Target, a DUF4259 domain-containing protein from Myxococcota: MRAVSVRSSERGDLRVWGTGSFENEAAMRWVEHLEDAPDLEWVVSSLDEVLELDEAGDAPDSRSASRAIAAAETVAALASEPASSLPEEVRQWCFDNPGAELDEITPRALQALGVVLGESALREIYEEAGDLDGWEAEVEGLRDRLRG

Starting design, a 93-residue minibinder: SSDEEIADRLIEMYAEVKADMEELEKAKSPEEKEEASERLVESMEELERKVEENEENPDKFIKFLIRQAQFLFRQARELLRKIERELEEEEEE

Structure prediction before any mutation:
Amino acid sequence: MRAVSVRSSERGDLRVWGTGSFENEAAMRWVEHLEDAPDLEWVVSSLDEVLELDEAGDAPDSRSASRAIAAAETVAALASEPASSLPEEVRQWCFDNPGAELDEITPRALQALGVVLGESALREIYEEAGDLDGWEAEVEGLRDRLRG
Amino acid sequence: SSDEEIADRLIEMYAEVKADMEELEKAKSPEEKEEASERLVESMEELERKVEENEENPDKFIKFLIRQAQFLFRQARELLRKIERELEEEEEE
Repeated sequence: MRAVSVRSSERGDLRVWGTGSFENEAAMRWVEHLEDAPDLEWVVSSLDEVLELDEAGDAPDSRSASRAIAAAETVAALASEPASSLPEEVRQWCFDNPGAELDEITPRALQALGVVLGESALREIYEEAGDLDGWEAEVEGLRDRLRG
Repeated sequence: SSDEEIADRLIEMYAEVKADMEELEKAKSPEEKEEASERLVESMEELERKVEENEENPDKFIKFLIRQAQFLFRQARELLRKIERELEEEEEE
């Protein structure tokens, strides 16, 4: 349930308050940076961060995993598949920055989400909180929206 | 209180509303639905007061939390309306 995740920030862990893509501190900070992004680089680099960790044989940390999920939600929104809960700041950014390279970026988002689902510190956070099934369902739902 | 304390409280109250919604979704009997609905209304009202107290707070973290809470209120109201209809149907012959 919720209570365990609310106090994780006191240990230096990522603070989460739900299983949604933006119901955590890293995703919120990611959105703050997105508001000032002049192009897709912030989105793309967030996906690549997780892919590069995986390529190096490292499981992504919770903040990198959360940023990749937020980036993937943004890709889905650019592809006209926004989450109903998508933050207004992201909706506005997508309106102001219509994506041109979705064919190239979408497979990378799908791959990044696969990495996060397989082995990541974020997965461990939700597993310890007893929310793993709910979180996995949310991320798989995002993957479905990306597949169209 | 400080912005950090405000944010902590908003997160805690937000999570309480979500937990009450989950309990309402599980409710089967009219008595369970009524009790869970009352609990949800109470937690929503507490969060609404905290949101109102902070609507003009310039902190971006708090603004973001308030927008999430506003979306949650819409979902919670939809759930309450659904349950109200179910209770009315259960009273009919």

The site on the target combined loop residues, including R15, W17 and E23, with helical ones, including M28, R29, V31, E32, E35, D36 and E89. It thus offered nonpolar side chains among many charged, mostly acidic ones. The binder faced it with helices 1 and 3. All structures, and all judgments of whether binding rose, fell or held, were computed rather than measured. Each mutant was made from and compared with the template, the best design up to that point. Replacements were always in the binder, and target residues are identified as such.

## Mutant 1: D8I and Y14R

In helix 1, D8 formed a salt bridge with target R15, while Y14 lay against target W17 and E23 and hydrogen-bonded to the latter. Together, D8I and Y14R were predicted to impair binding severely, and the starting design remained the template.

The binder shifted, with I8 meeting target V6 and R14 pairing with target E23. These contacts apparently did not make up for the lost bridge to R15 and the lost packing against W17, though the two effects could not be separated.

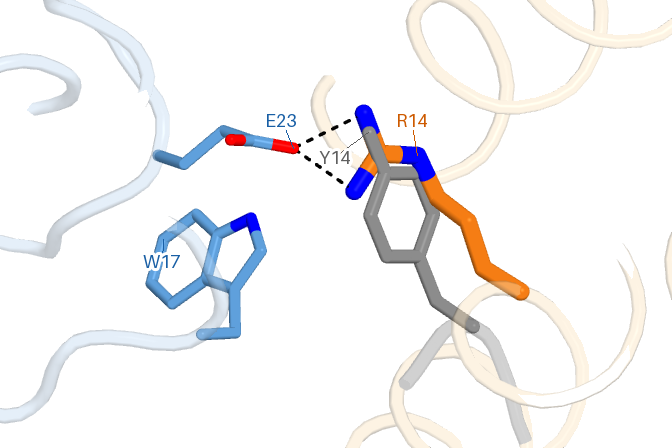
Y14R beside target W17 and E23, with the old side chain in gray, the new one in orange and target residues in blue. The close-ups each come from a single predicted structure, whose polar contacts are dashed; the discussion ignores those that don't recur across predictions.

## Mutant 2: A7E

A7, in helix 1, had no consistent contact with the target. Its replacement by glutamate came out ahead in the prediction and entered the template.

E7 formed a salt bridge with target R15. The longer, acidic side chain probably helped by reaching a positive charge that alanine could not engage.

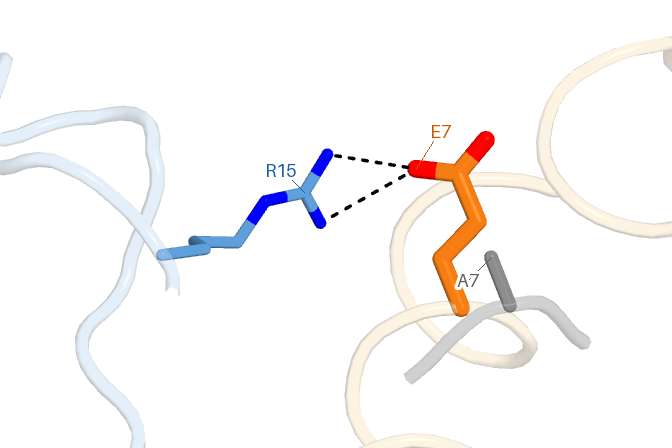
A7E with target R15.

## Mutant 3: F64L and L72K

Both replacements fell in helix 3, where F64 rested on target M28 and P87 and L72 made no lasting target contact. The pair was predicted to improve binding and was carried forward.

L64 contacted target M28, V31, E32 and E89, while K72 only grazed target E23. Binder Q68 gained contact with target M28, and binder F61 left target R15 and W17. Leucine may have fitted the target's helical surface better than a rigid ring, but the lysine could also have contributed.

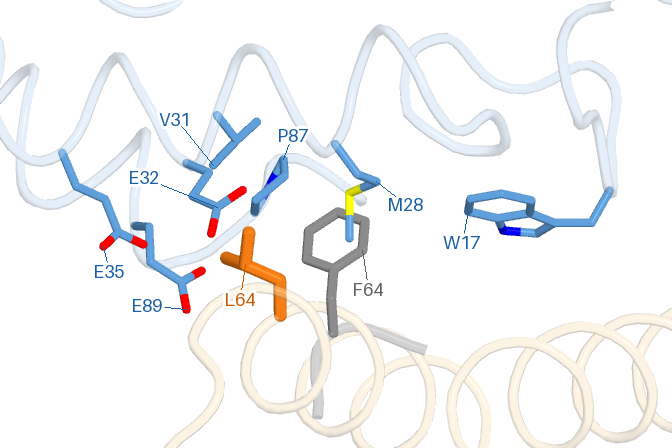
F64L among target residues including M28, V31, E32, P87 and E89.

## Mutant 4: E7P and L64F

In the template, E7 bridged to target R15 and R29, and L64 sat against target M28, V31, E32 and E89. With E7P and L64F, the mutant fell far behind in the prediction and was dropped.

P7 merely brushed target R15, and F64 contacted target W17 and M28. Proline removed the charge and may have disturbed helix 1, while the ring gave up much of leucine's footprint. Either could have been costly.

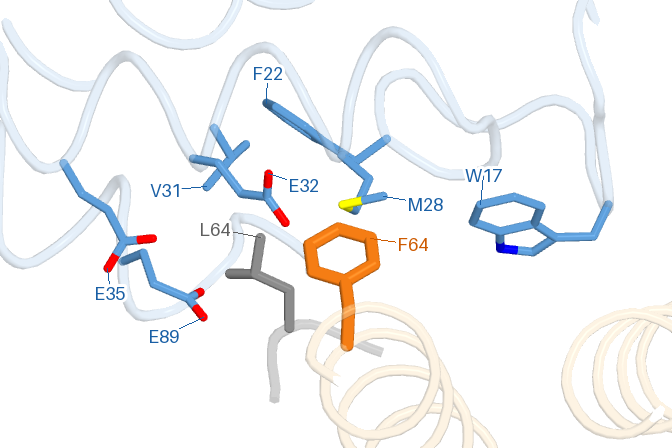
L64F near target W17, M28, V31, E32 and E89.

## Mutant 5: I11F and K60R

I11, in helix 1, touched target W17. K60, in helix 3, lay along target E32 and paired with target D36. Replacing them with phenylalanine and arginine brought a large predicted loss of binding, so neither was kept.

F11 contacted target R15 and W17, and R60 bridged to target E35 and D36. However, the binder moved, and its Y14 and F71 lost packing against target E23 and S84, respectively. The bulkier ring at position 11 may have forced this shift.

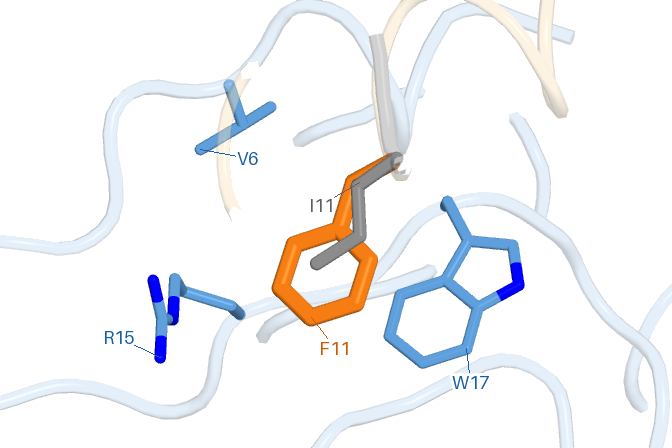
I11F with target V6, R15 and W17.

## Mutant 6: E12D and L64F

This mutant shortened E12, a helix 1 residue without a regular target partner, and put phenylalanine in place of L64 beside target M28 and V31. It came out far behind in the prediction, leaving the template unchanged.

D12 made marginal contact with target S8. F64 touched target M28, V31, P87 and E89 but not E32, and binder Q68 lost target M28. The ring was the likelier cause, although aspartate also favors helices less than glutamate does.

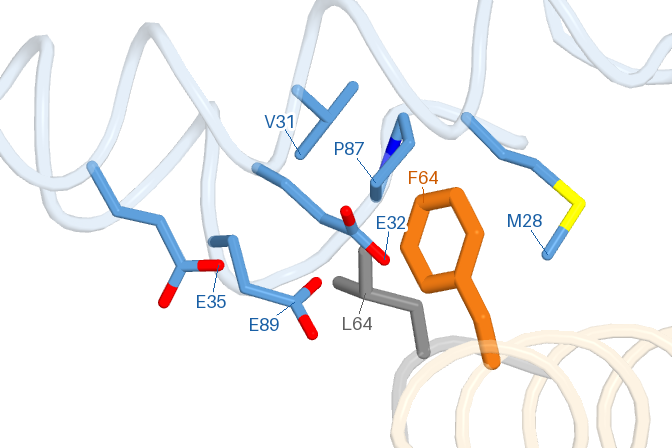
L64F with target M28, V31, E32, P87 and E89.

## Mutant 7: Y14M

Y14, which contacted target W17 and hydrogen-bonded to target E23, was replaced by methionine alone. Predicted binding was essentially unchanged, and the template kept its tyrosine.

M14 still lay against target W17. Target E23 lost its interactions with binder residues 14 and 18 but gained a salt bridge from binder K72. The tyrosine's hydrogen bond thus seemed dispensable when nonpolar contact with W17 remained.

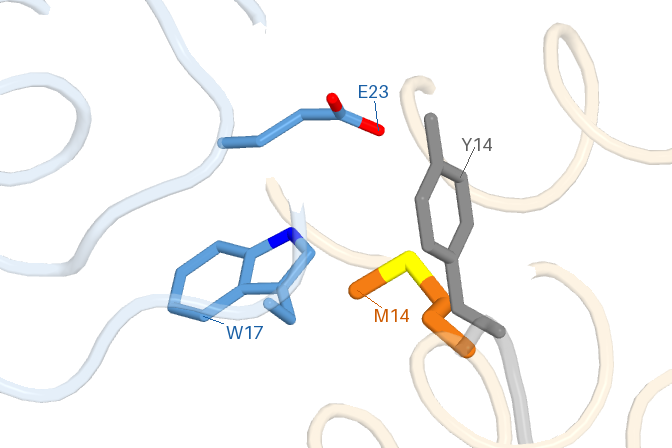
Y14M with target W17 and E23.

## Mutant 8: R39Q and L64F

R39Q altered a helix 2 position that did not engage the target, and L64F altered the leucine against target M28, V31, E32 and E89. The combination was predicted to impair binding greatly and was set aside.

Q39 stayed clear of the target, while F64 reached only target M28 and P87, as in the starting design. This again pointed to position 64, without excluding an effect of R39Q on the binder's fold.

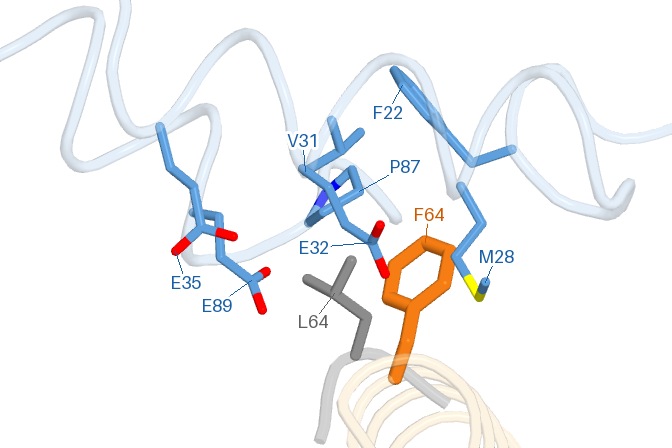
L64F among target residues including M28, V31, E32, P87 and E89.

## Mutant 9: Y14M and Q68A

Y14M, at the tyrosine touching target W17 and E23, was combined with Q68A in helix 3. Q68 hydrogen-bonded to target W17 and the backbone of target F22, and touched target M28. This mutant came out ahead in the prediction and became the template.

The binder shifted, and M14, A68 and K18 all contacted target W17. K18 also met target G18 and exchanged its salt bridge with target E23 for one with target D131. Because Y14M alone had been neutral, the gain probably depended on Q68A, perhaps in concert with the methionine. The small alanine may have let the binder settle around W17, outweighing the lost hydrogen bonds.

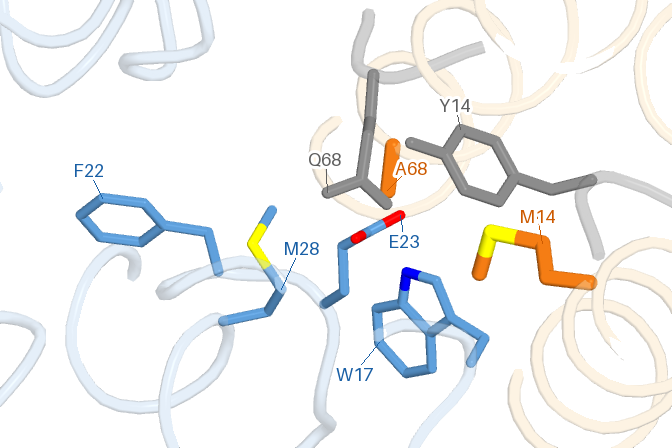
Q68A and Y14M with target W17, F22, E23 and M28.

## Mutant 10: E52M and K60R

E52, in helix 2, had no stable target contact, whereas K60 touched target E32 and bridged to target E35 and D36. E52M with K60R made no appreciable difference to predicted binding and was not adopted.

M52 remained uninvolved. R60 preserved the salt bridges and hydrogen-bonded to the backbone of target E32. Either basic residue appeared to suit this acidic patch, which made I11F the likelier source of the loss in mutant 5, albeit on a different template.

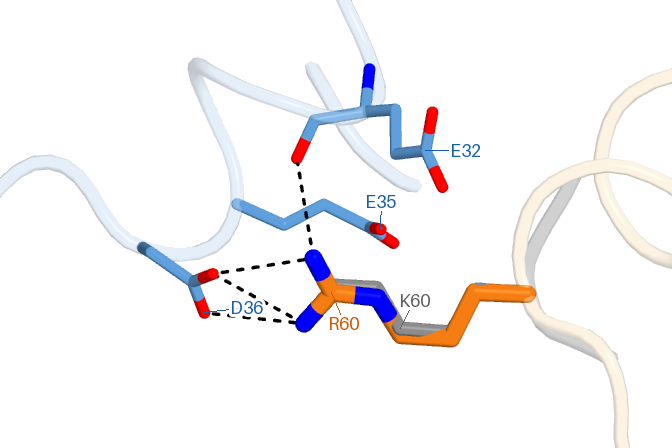
K60R with target E32, E35 and D36.

## Mutant 11: K72D

By this stage K72 lay against target W17, hydrogen-bonded to its backbone and formed a salt bridge with target E23. Replacement by aspartate was predicted to impair binding, and the lysine stayed.

D72 placed a negative charge near target E23. The binder moved, and its K18 left target W17, G18 and D131 to pair with E23. Repulsion and the loss of lysine's contacts were the likely causes.

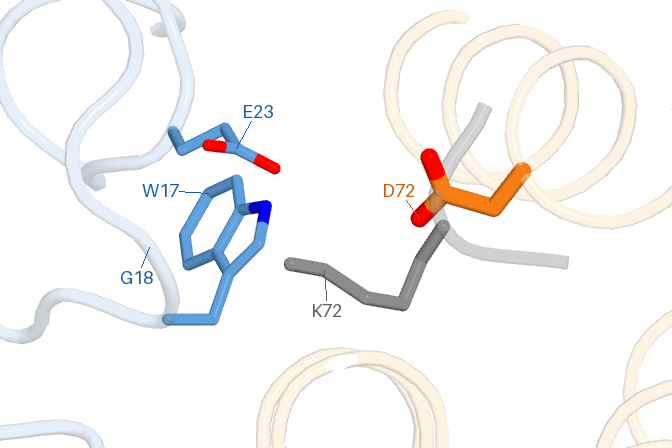
K72D with target W17, G18 and E23.

## Mutant 12: L24A and E48L

Neither L24, in helix 1, nor E48, in helix 2, was in regular contact with the target. With L24A and E48L, the mutant came out about level in the prediction, and the template was retained.

The new side chains also stayed off the interface, which probably explained the tolerance. Contacts of binder K60 with target E35 and binder A68 with target W17 loosened at no evident cost.

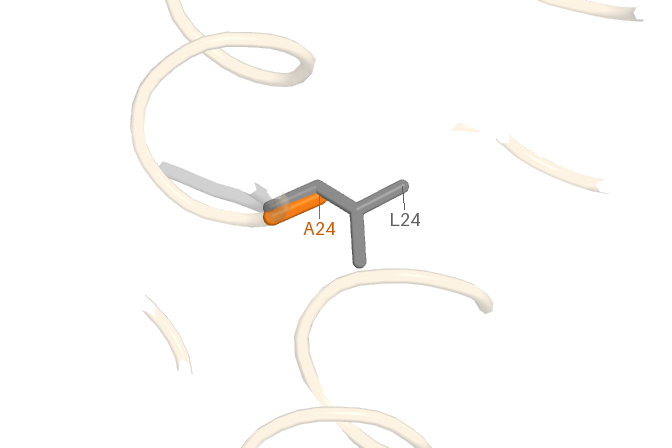
L24A, with no target residue close enough to be drawn.

## Mutant 13: E16Q and L64F

E16Q removed a helix 1 charge that had no target partner, and L64F enlarged the residue facing target M28, V31, E32 and E89. Predicted binding dropped sharply, and the mutant was discarded.

Q16 did not engage the target. F64 kept leucine's partners and added target E35, while binder K60 and K72 lost packing against target E35 and W17. The contacts did not readily explain so large a loss. L64F was never tested alone, but its poor showing with every partner suggested that the ring fitted badly.

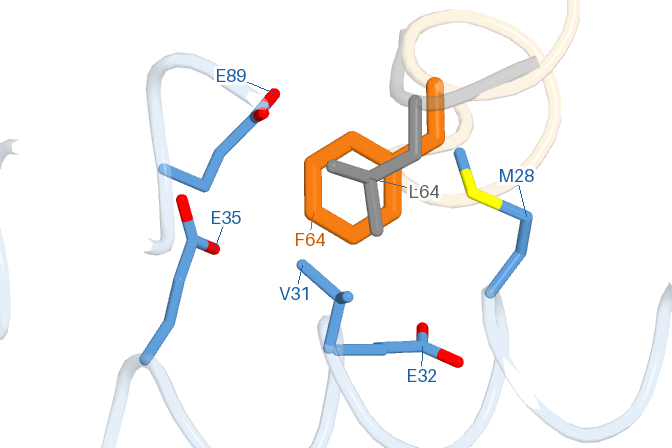
L64F with target M28, V31, E32, E35 and E89.

## Mutant 14: R39K and L65R

R39K changed the noncontacting arginine in helix 2, and L65R changed a helix 3 leucine that lightly touched target W17. The mutant finished far behind in the prediction and was not pursued.

It could not be placed reliably on the target, so its contacts were unknown. A long, charged side chain near W17 may have disrupted the interface or the binder's own packing, although a role for R39K was not ruled out.

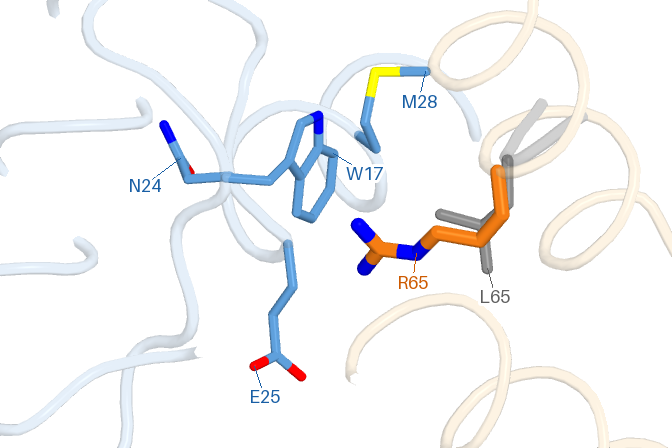
L65R, with the mutant laid onto the template's pose, near target W17, N24, E25 and M28.

## Mutant 15: D20S

D20, in helix 1, lacked any persistent target contact. Its replacement by serine left predicted binding about the same, and the template stood.

S20 likewise found no partner, suggesting that the position contributed little to the interface.

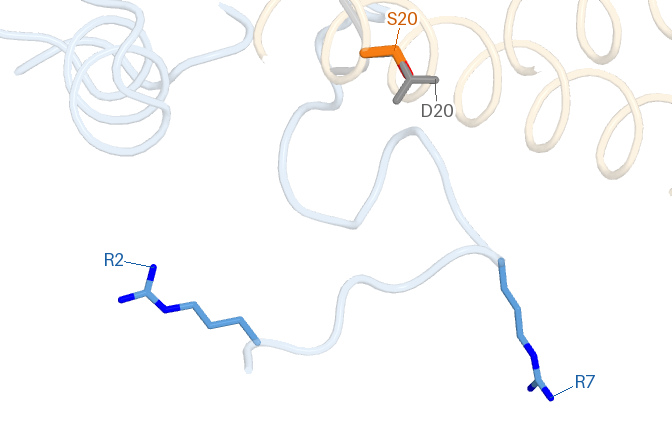
D20S with target R2 and R7.

## The final design

The best design was mutant 9, which carried A7E, Y14M, F64L, Q68A and L72K: SSDEEIEDRLIEMMAEVKADMEELEKAKSPEEKEEASERLVESMEELERKVEENEENPDKFIKLLIRAAQFKFRQARELLRKIERELEEEEEE

It was predicted to bind far better than the starting design, and its interface was modelled with confidence.

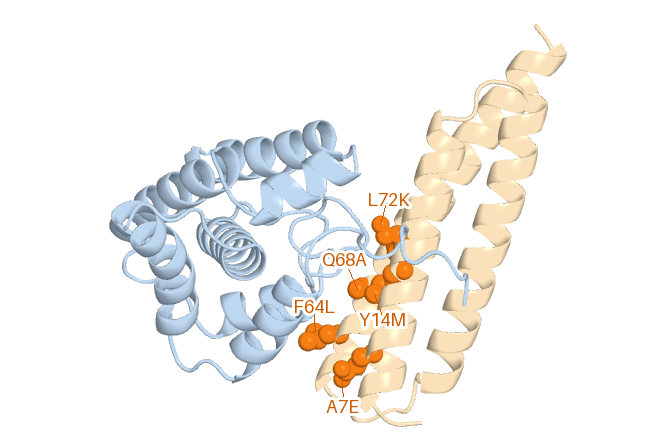
The final complex, with the target in pale blue, the binder in pale orange and side chains that differ from the start as orange spheres.

## What the predictions favored

The predictions favored modestly sized nonpolar side chains at the center of the interface. Binder I11, M14 and A68 surrounded target W17, joined by the long side chains of K18 and K72. Binder F61 and L64 covered target M28 and its neighbors, and F71 lay against target E23 and S85.

Around these, the favored charges complemented the target. Acidic residues at binder positions 7 and 8 paired with target R29 and R15. Lysine or arginine at 60 served target E35 and D36, while binder K18, R67 and K72 met target D131, E89 and E23, respectively.

The clearest features to avoid were phenylalanine at 64 and aspartate at 72. Proline at 7, isoleucine at 8, phenylalanine at 11 and arginine at 14 or 65 were also suspect, though each was tested only alongside another replacement. Changes away from the interface, at 20, 24, 48 and 52, offered no predicted gain.